Side-chain replacements in a minibinder against a GNAT family acetyltransferase

The target was an acetyltransferase (GNAT) family protein from Roseobacteraceae.

Target sequence: MSLSIRPISTEAALDLRHAVLWPDHPRDFSRVDQDDSATHFGAFQGDDLVCVVSLFNTPQGVQLRKFATLPQWQGQGIGSRMLRHVLYQFSDAPRIFLDARSEASGLYQRFGFRIYEDGVIKNGRPYCRMERLNQSVS

Starting binder sequence: PRTKLERILDRLARQLRPGAEARYGPGPDDEEEELVRYLLRQARYIAEEEPELGLTEEEAKAAVLAAFAERHADSPVVQRVVRRLRQ

Co-folded model of the target and the binder:
Amino acid sequence: MSLSIRPISTEAALDLRHAVLWPDHPRDFSRVDQDDSATHFGAFQGDDLVCVVSLFNTPQGVQLRKFATLPQWQGQGIGSRMLRHVLYQFSDAPRIFLDARSEASGLYQRFGFRIYEDGVIKNGRPYCRMERLNQSVS
Amino acid sequence: PRTKLERILDRLARQLRPGAEARYGPGPDDEEEELVRYLLRQARYIAEEEPELGLTEEEAKAAVLAAFAERHADSPVVQRVVRRLRQ
């Protein structure tokens, strides 16, 4: 179908984060202090925003956060298309890293991310820390 | 009842529903880490946006933490965050 991916404002990203990640909390709950200096992408089905992700420049690399797809649009490859778009746009970045729930790591591994710390438990939930390095091949 | 500060704090604490499950996305910003940032931000807003209250950011933080600890006494995540931020 007609999916387009493009940069979006902080407020558009916040709307979808709120709807998907923390719908029972205040909208501001999902805000990140560095949102106004970050890059946000939205995936649109027609005029409808259905998926968002945010990229933050940090001293440790580009951090990918707040990757969320509306429930009715999940399982249709939209996340993979968004991740491909992000990796193309950030092809110069020496390092892109993220924290993922362990059950989501397979998506990132298919795109060249590797786990560099596993077995981390927060609030009873397992997660792992993943990174993708832009390295020269000899 | 009563004071403007108490009304603000009561509204903020009532809007939070601790234990709500994050649905999707790359973890692991769990509820605890988001709550830390959220409570500190609310304290800053009170100090900056309600100057007639005469509160420093630290005083506003103490008030926010007390209100959330009281309203959400049964929430382990709120209690952990309050303890963490009081140190």

All structures and effects on binding described here were computational predictions, not measurements.

The first mutant carried serine in place of Ala20 and asparagine in place of Tyr24, both in a binder loop. Ala20 had grazed target Trp22, Asp24 and His25, while Tyr24 had rested against target Gln74. The mutant outperformed the starting design in silico and became the parent sequence. Both new residues made only glancing contact, but binder Arg17 gained a backbone hydrogen bond to target His25. The loop may have settled more favorably, although neither replacement could be credited alone.

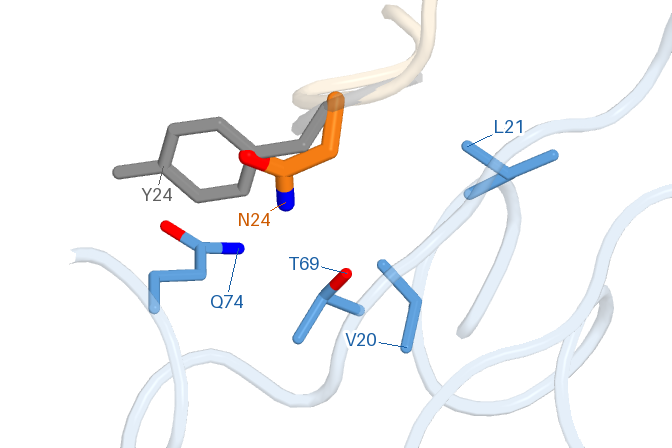
Asparagine in place of Tyr24 near target Val20, Leu21 and Gln74, with the old side chain gray, the new one orange and target residues blue. Throughout, dashed lines are the polar contacts of just the one model drawn; only those that persist from model to model count as bonds in the text.

Methionine was next put in place of Leu35, which lay against target Phe29 from the binder's second helix. Predicted binding was essentially unchanged, and the parent sequence was kept. Methionine met the same ring, suggesting that either hydrophobic side chain could cover it.

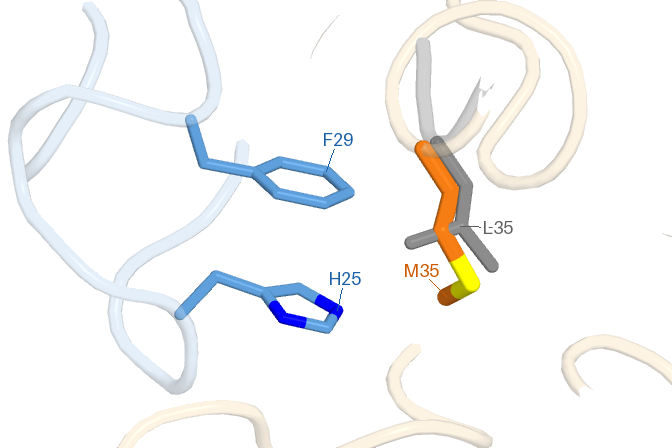
Methionine in place of Leu35, beside target His25 and Phe29.

Lysine in place of Leu35 altered the same contact with target Phe29. This mutant was a far poorer predicted binder and could not be placed reliably on the target. Since methionine had been tolerated, the likely cause was the cost of burying a charge in a hydrophobic contact.

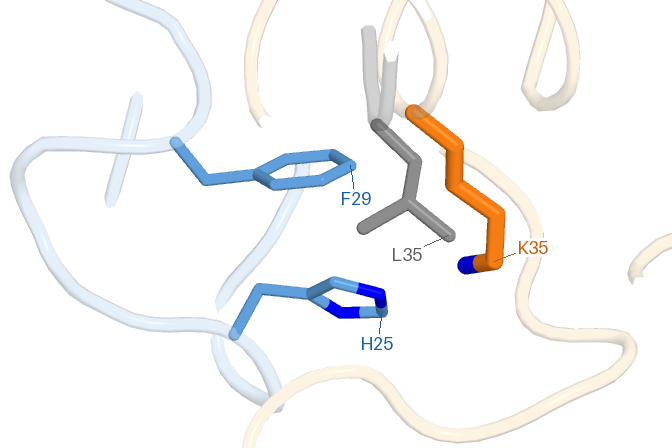
Lysine in place of Leu35, with target His25 and Phe29.

Another mutant combined aspartate in place of Leu16 with asparagine in place of Leu35. Both leucines had touched target Phe29, and Leu16, in the loop, had also met target His25. The pair underperformed severely in silico. No dependable binding arrangement emerged, probably because short polar side chains left Phe29 without hydrophobic cover, though their separate effects were unknown.

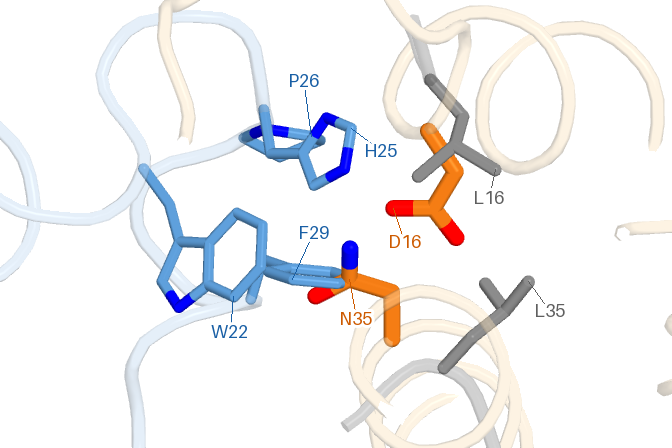
Aspartate in place of Leu16 and asparagine in place of Leu35, overlaid on the parent pose near target Trp22, His25, Pro26 and Phe29.

Tyrosine was then introduced in place of Pro28, a loop residue lying against target Asp99, Ala100, Arg101 and Tyr127. The result was a better predicted binder, which became the parent sequence. Tyrosine retained most of these strand contacts and formed a backbone-to-backbone hydrogen bond with target Asp99, while binder Asp30 gained a salt bridge to target Lys122. Proline lacks an amide hydrogen and restricts the chain, so the benefit may have come from the backbone as well as the aromatic ring.

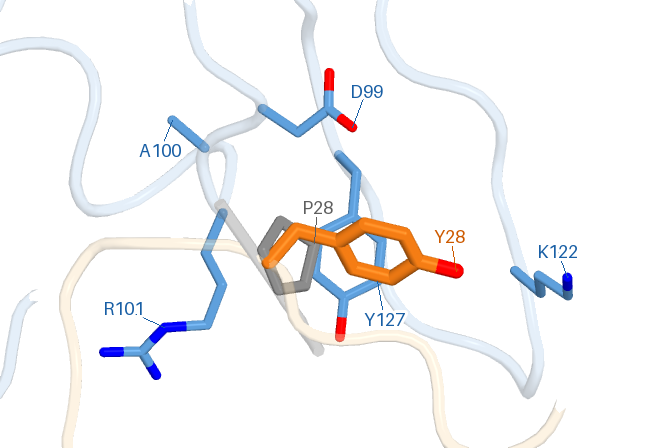
Tyrosine in place of Pro28, among target Asp99, Ala100, Arg101 and Tyr127.

The next mutant had tyrosine in place of Arg23. This loop arginine had made a backbone hydrogen bond with target Leu21, touched target Pro23 and formed a salt bridge with target Asp24. The mutant performed about as well as the parent sequence in silico and was not retained. Tyrosine leaned on target Leu21 and Arg101, perhaps compensating for the lost polar interactions.

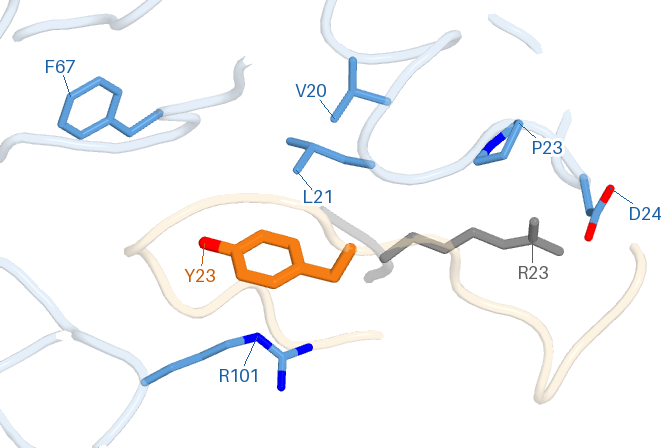
Tyrosine in place of Arg23, near target Leu21, Pro23, Asp24 and Arg101.

Methionine in place of Asp29 changed a loop residue that had touched target Trp22 and formed salt bridges with target Arg65 and Lys66. This gave a poorer predicted binder. Methionine lay against target Leu21, Trp22 and Lys66, but nonpolar contact apparently could not substitute for charge pairing at this basic patch.

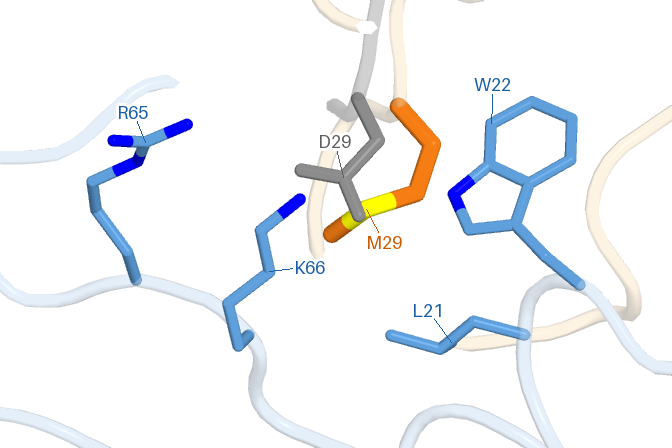
Methionine in place of Asp29, with target Leu21, Trp22, Arg65 and Lys66.

Lysine in place of Arg17 was tested together with glutamate in place of Arg37. In the loop, Arg17 had formed a salt bridge with target Asp24 and a backbone hydrogen bond to target His25; in the second helix, Arg37 had sat near the like charge of target Arg65. The mutant outperformed the parent sequence in silico, and both replacements were carried forward. Lys17 kept the hydrogen bond but not the salt bridge, Glu37 touched target Asp33 despite their shared charge, and binder Tyr45 gained a hydrogen bond to target Asp28. Relief of repulsion from Arg65 was a plausible explanation, but neither replacement was tested alone.

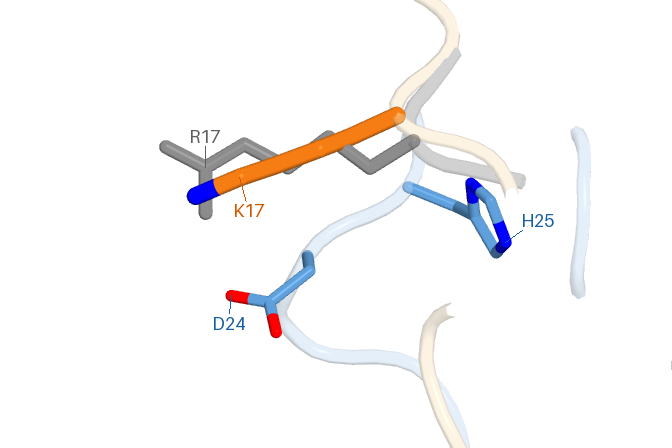
Lysine in place of Arg17, beside target Asp24 and His25.

The second helix next received aspartate in place of Glu37 and proline in place of Arg41. Glu37 had contacted target Asp33, while Arg41 had formed salt bridges with target Asp28 and Asp33 and a hydrogen bond to the former's backbone. The mutant was a much poorer predicted binder, and its position on the target was uncertain. Proline probably disturbed the helix as well as removing the salt bridges, although the aspartate may have contributed.

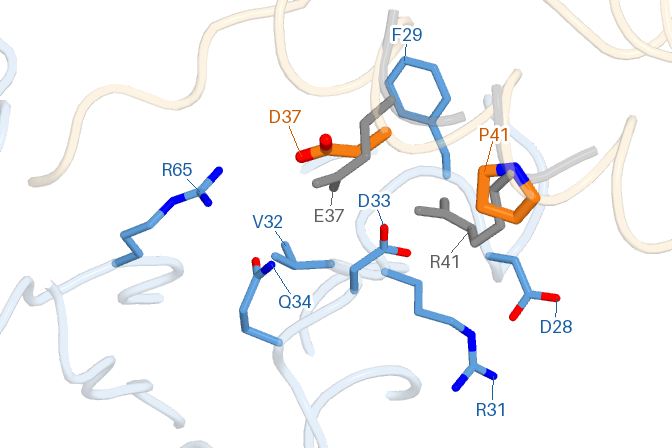
Aspartate in place of Glu37 and proline in place of Arg41, near target Asp28, Arg31 and Asp33.

In the loop, tyrosine in place of Glu21 was paired with tryptophan in place of Pro26. Glu21 had formed a salt bridge with target Arg125, and Pro26 had nestled against target Phe67, Leu107 and Tyr108. Predicted binding stayed about level, so the parent sequence stood. Tyr21 still touched Arg125, without the charge pairing, and Trp26 met target Phe67, Gly79 and Leu107, its backbone hydrogen bond shifting from target Arg101 to Phe67. Gains and losses may have cancelled.

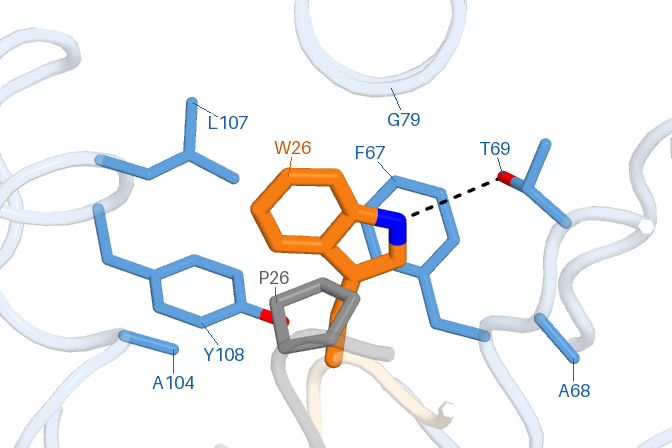
Tryptophan in place of Pro26, among target Phe67, Gly79, Leu107 and Tyr108.

Proline was then put back in place of Tyr28, which had bonded to the backbone of target Asp99 and touched target Arg125 and Tyr127. The reversion underperformed in silico. Proline still reached target Asp99 and Tyr127 but lacked the hydrogen bond, and binder Glu33 lost its salt bridge to target Lys122. This supported the earlier inference that backbone pairing was useful here.

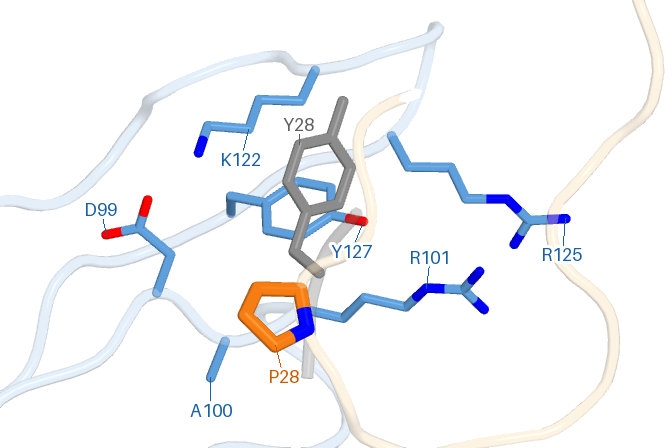
Proline in place of Tyr28, with target Asp99, Ala100 and Tyr127.

Proline in place of Tyr28 was also combined with aspartate in place of Pro26, altering the residues that met target Asp99 and the hydrophobic cluster around target Phe67, respectively. The combination was a poorer predicted binder than the parent sequence. Asp26 kept a backbone hydrogen bond with target Arg101 but lost the cluster, and the salt bridges to target Lys122 disappeared. A carboxylate seemed ill suited to that surface, but Pro28 alone had already been unfavorable, leaving the aspartate's cost unresolved.

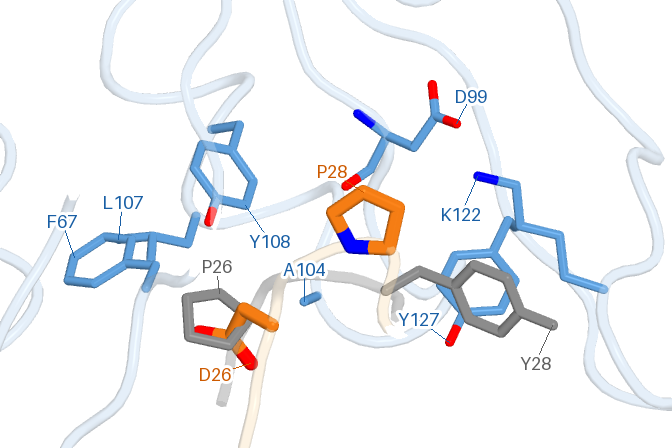
Aspartate in place of Pro26 and proline in place of Tyr28, near target Phe67, Asp99, Leu107 and Tyr127.

The following mutant carried tryptophan in place of both Glu31 and Arg41 in the second helix. Glu31 had touched target Trp22 and hydrogen bonded to target His25, while Arg41 had paired with target Asp28 and Asp33. It underperformed by a wide margin in silico. Trp31 preserved the old contacts and added target Phe29, whereas Trp41 lay against target Asp28 and Arg31 without salt bridges. Loss of the arginine's charge was the more evident explanation, though bulk at binder position 31 could also have mattered.

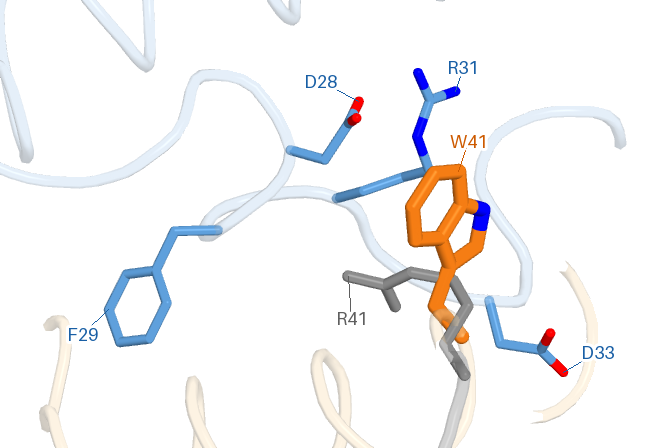
Tryptophan in place of Arg41, beside target Asp28, Arg31 and Asp33.

Glutamate in place of Pro18 came with glutamine in place of Glu37. The loop proline had only brushed target His25, and Glu37 had rested on target Asp33. A poorer predicted binder resulted. Glu18 found no consistent partner, Gln37 scarcely reached Asp33, and binder Lys17 lost its backbone hydrogen bond to His25. Either a more flexible loop or the diminished helix contact could have been responsible.

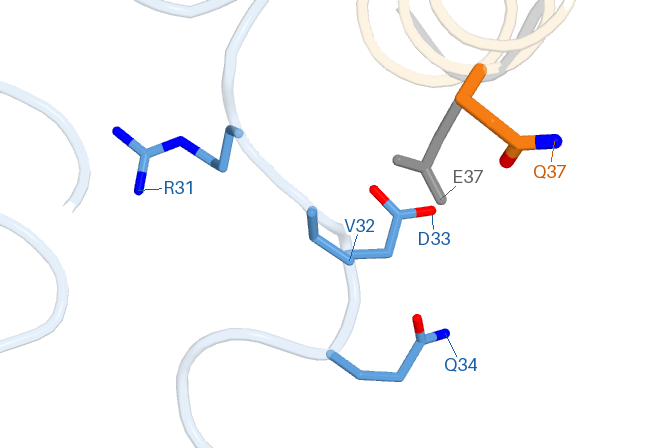
Glutamine in place of Glu37, near target Val32, Asp33 and Gln34.

Proline in place of Tyr38 was next combined with arginine in place of Tyr45. From the second helix, Tyr38 had lain across target Asp28 and Phe29, and Tyr45 had hydrogen bonded to that same aspartate. The mutant was a far poorer predicted binder, for which no trustworthy complex was obtained. A helix distorted by proline and the loss of aromatic contact were likely causes, but the replacements could not be separated.

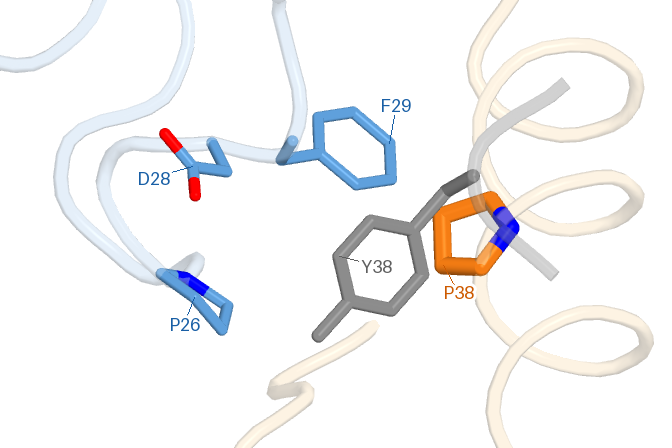
Proline in place of Tyr38, with target Pro26, Asp28 and Phe29.

Aspartate in place of Glu34 shortened a side chain of the second helix that had touched target Trp22 and Phe29 and formed salt bridges with target Arg65 and Lys66. This mutant outperformed the parent sequence in silico and succeeded it. Aspartate kept the salt bridges and the Phe29 contact while gaining a hydrogen bond to Trp22, and binder Arg41 added one to the backbone of target Arg31. The shorter side chain presumably positioned the same charge more precisely.

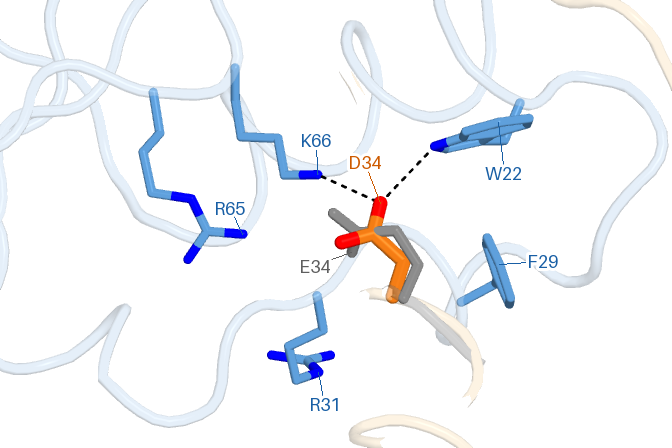
Aspartate in place of Glu34, among target Trp22, Phe29, Arg65 and Lys66.

Histidine was then tried in place of Arg23, which by now only skimmed target Val20, Leu21 and Pro71. The mutant was a comparable predicted binder and was not adopted. Histidine made a backbone hydrogen bond with Leu21, but as with tyrosine earlier, side-chain identity seemed to matter little at this loop position.

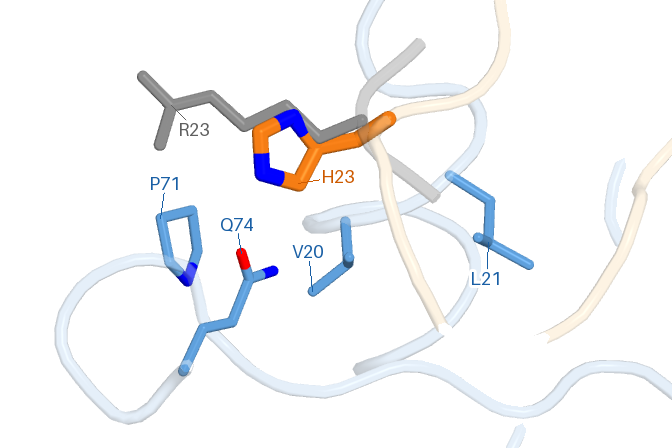
Histidine in place of Arg23, near target Val20, Leu21 and Pro71.

Methionine in place of Tyr28 was paired with tyrosine in place of Glu37. Tyr28 had spread across target Asp99, Ala100, Arg101, Lys122 and Tyr127, while Glu37 had touched target Val32 and hydrogen bonded to the backbone of target Asp33. The mutant greatly underperformed in silico. Met28 kept the backbone bond to Asp99 but covered less surface, Tyr37 made no lasting contact, and binder Gln42 and Tyr45 lost their hydrogen bonds to target Asp28. Losses in both loop and helix may have contributed.

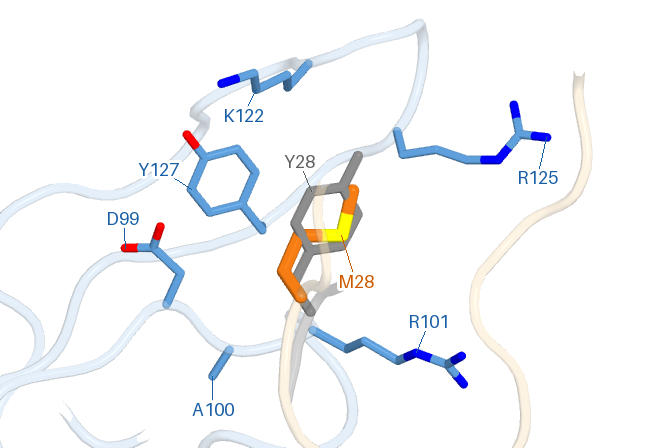
Methionine in place of Tyr28, with target Asp99, Arg101, Lys122 and Tyr127.

The best design overall was the mutant that introduced Asp34, which also inherited Lys17, Ser20, Asn24, Tyr28 and Glu37. It was a far better predicted binder than the starting design, and its interface was modelled with confidence.

Final binder sequence: PRTKLERILDRLARQLKPGSEARNGPGYDDEEEDLVEYLLRQARYIAEEEPELGLTEEEAKAAVLAAFAERHADSPVVQRVVRRLRQ

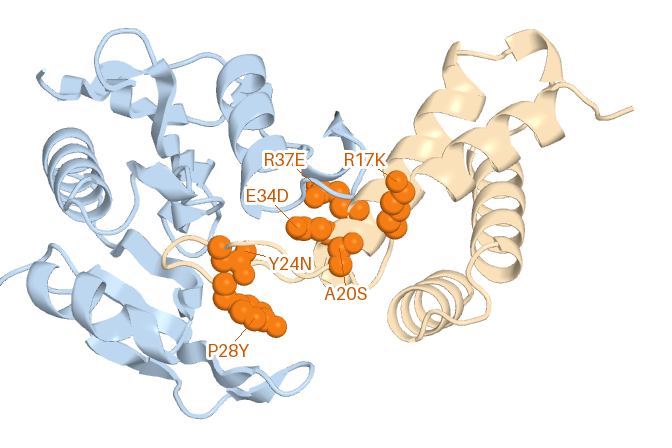
The final complex, with the target pale blue, the binder pale orange and side chains that differ from the start shown as orange spheres.

Taken together, the predictions favored a loop and a helix that combined hydrophobic cover with matched charges. Target Phe29 was covered by binder Leu16, Leu35 and Tyr38, and position 35 accepted methionine but not lysine. Binder Pro26 met the target's hydrophobic cluster around Phe67. At binder position 28, tyrosine was preferred to proline, offering a backbone hydrogen bond to target Asp99 and broad contact with the neighboring strand residues.

The favored design faced target Arg65 and Lys66 with acids at binder positions 29 and 34, preferably aspartate at 34, and target Lys122 with acids at positions 30 and 33. Target Asp28 and Asp33 were met by binder Arg41, supported by Gln42, Arg44 and Tyr45, with glutamate at position 37, although the evidence for positions 37, 38, 41 and 45 came only from paired replacements. Binder position 23 was permissive. The predictions disfavored charged or polar substitutes for the leucines beside target Phe29, removal of the charge from binder Asp29, and combinations that displaced Arg41 or put proline into the second helix.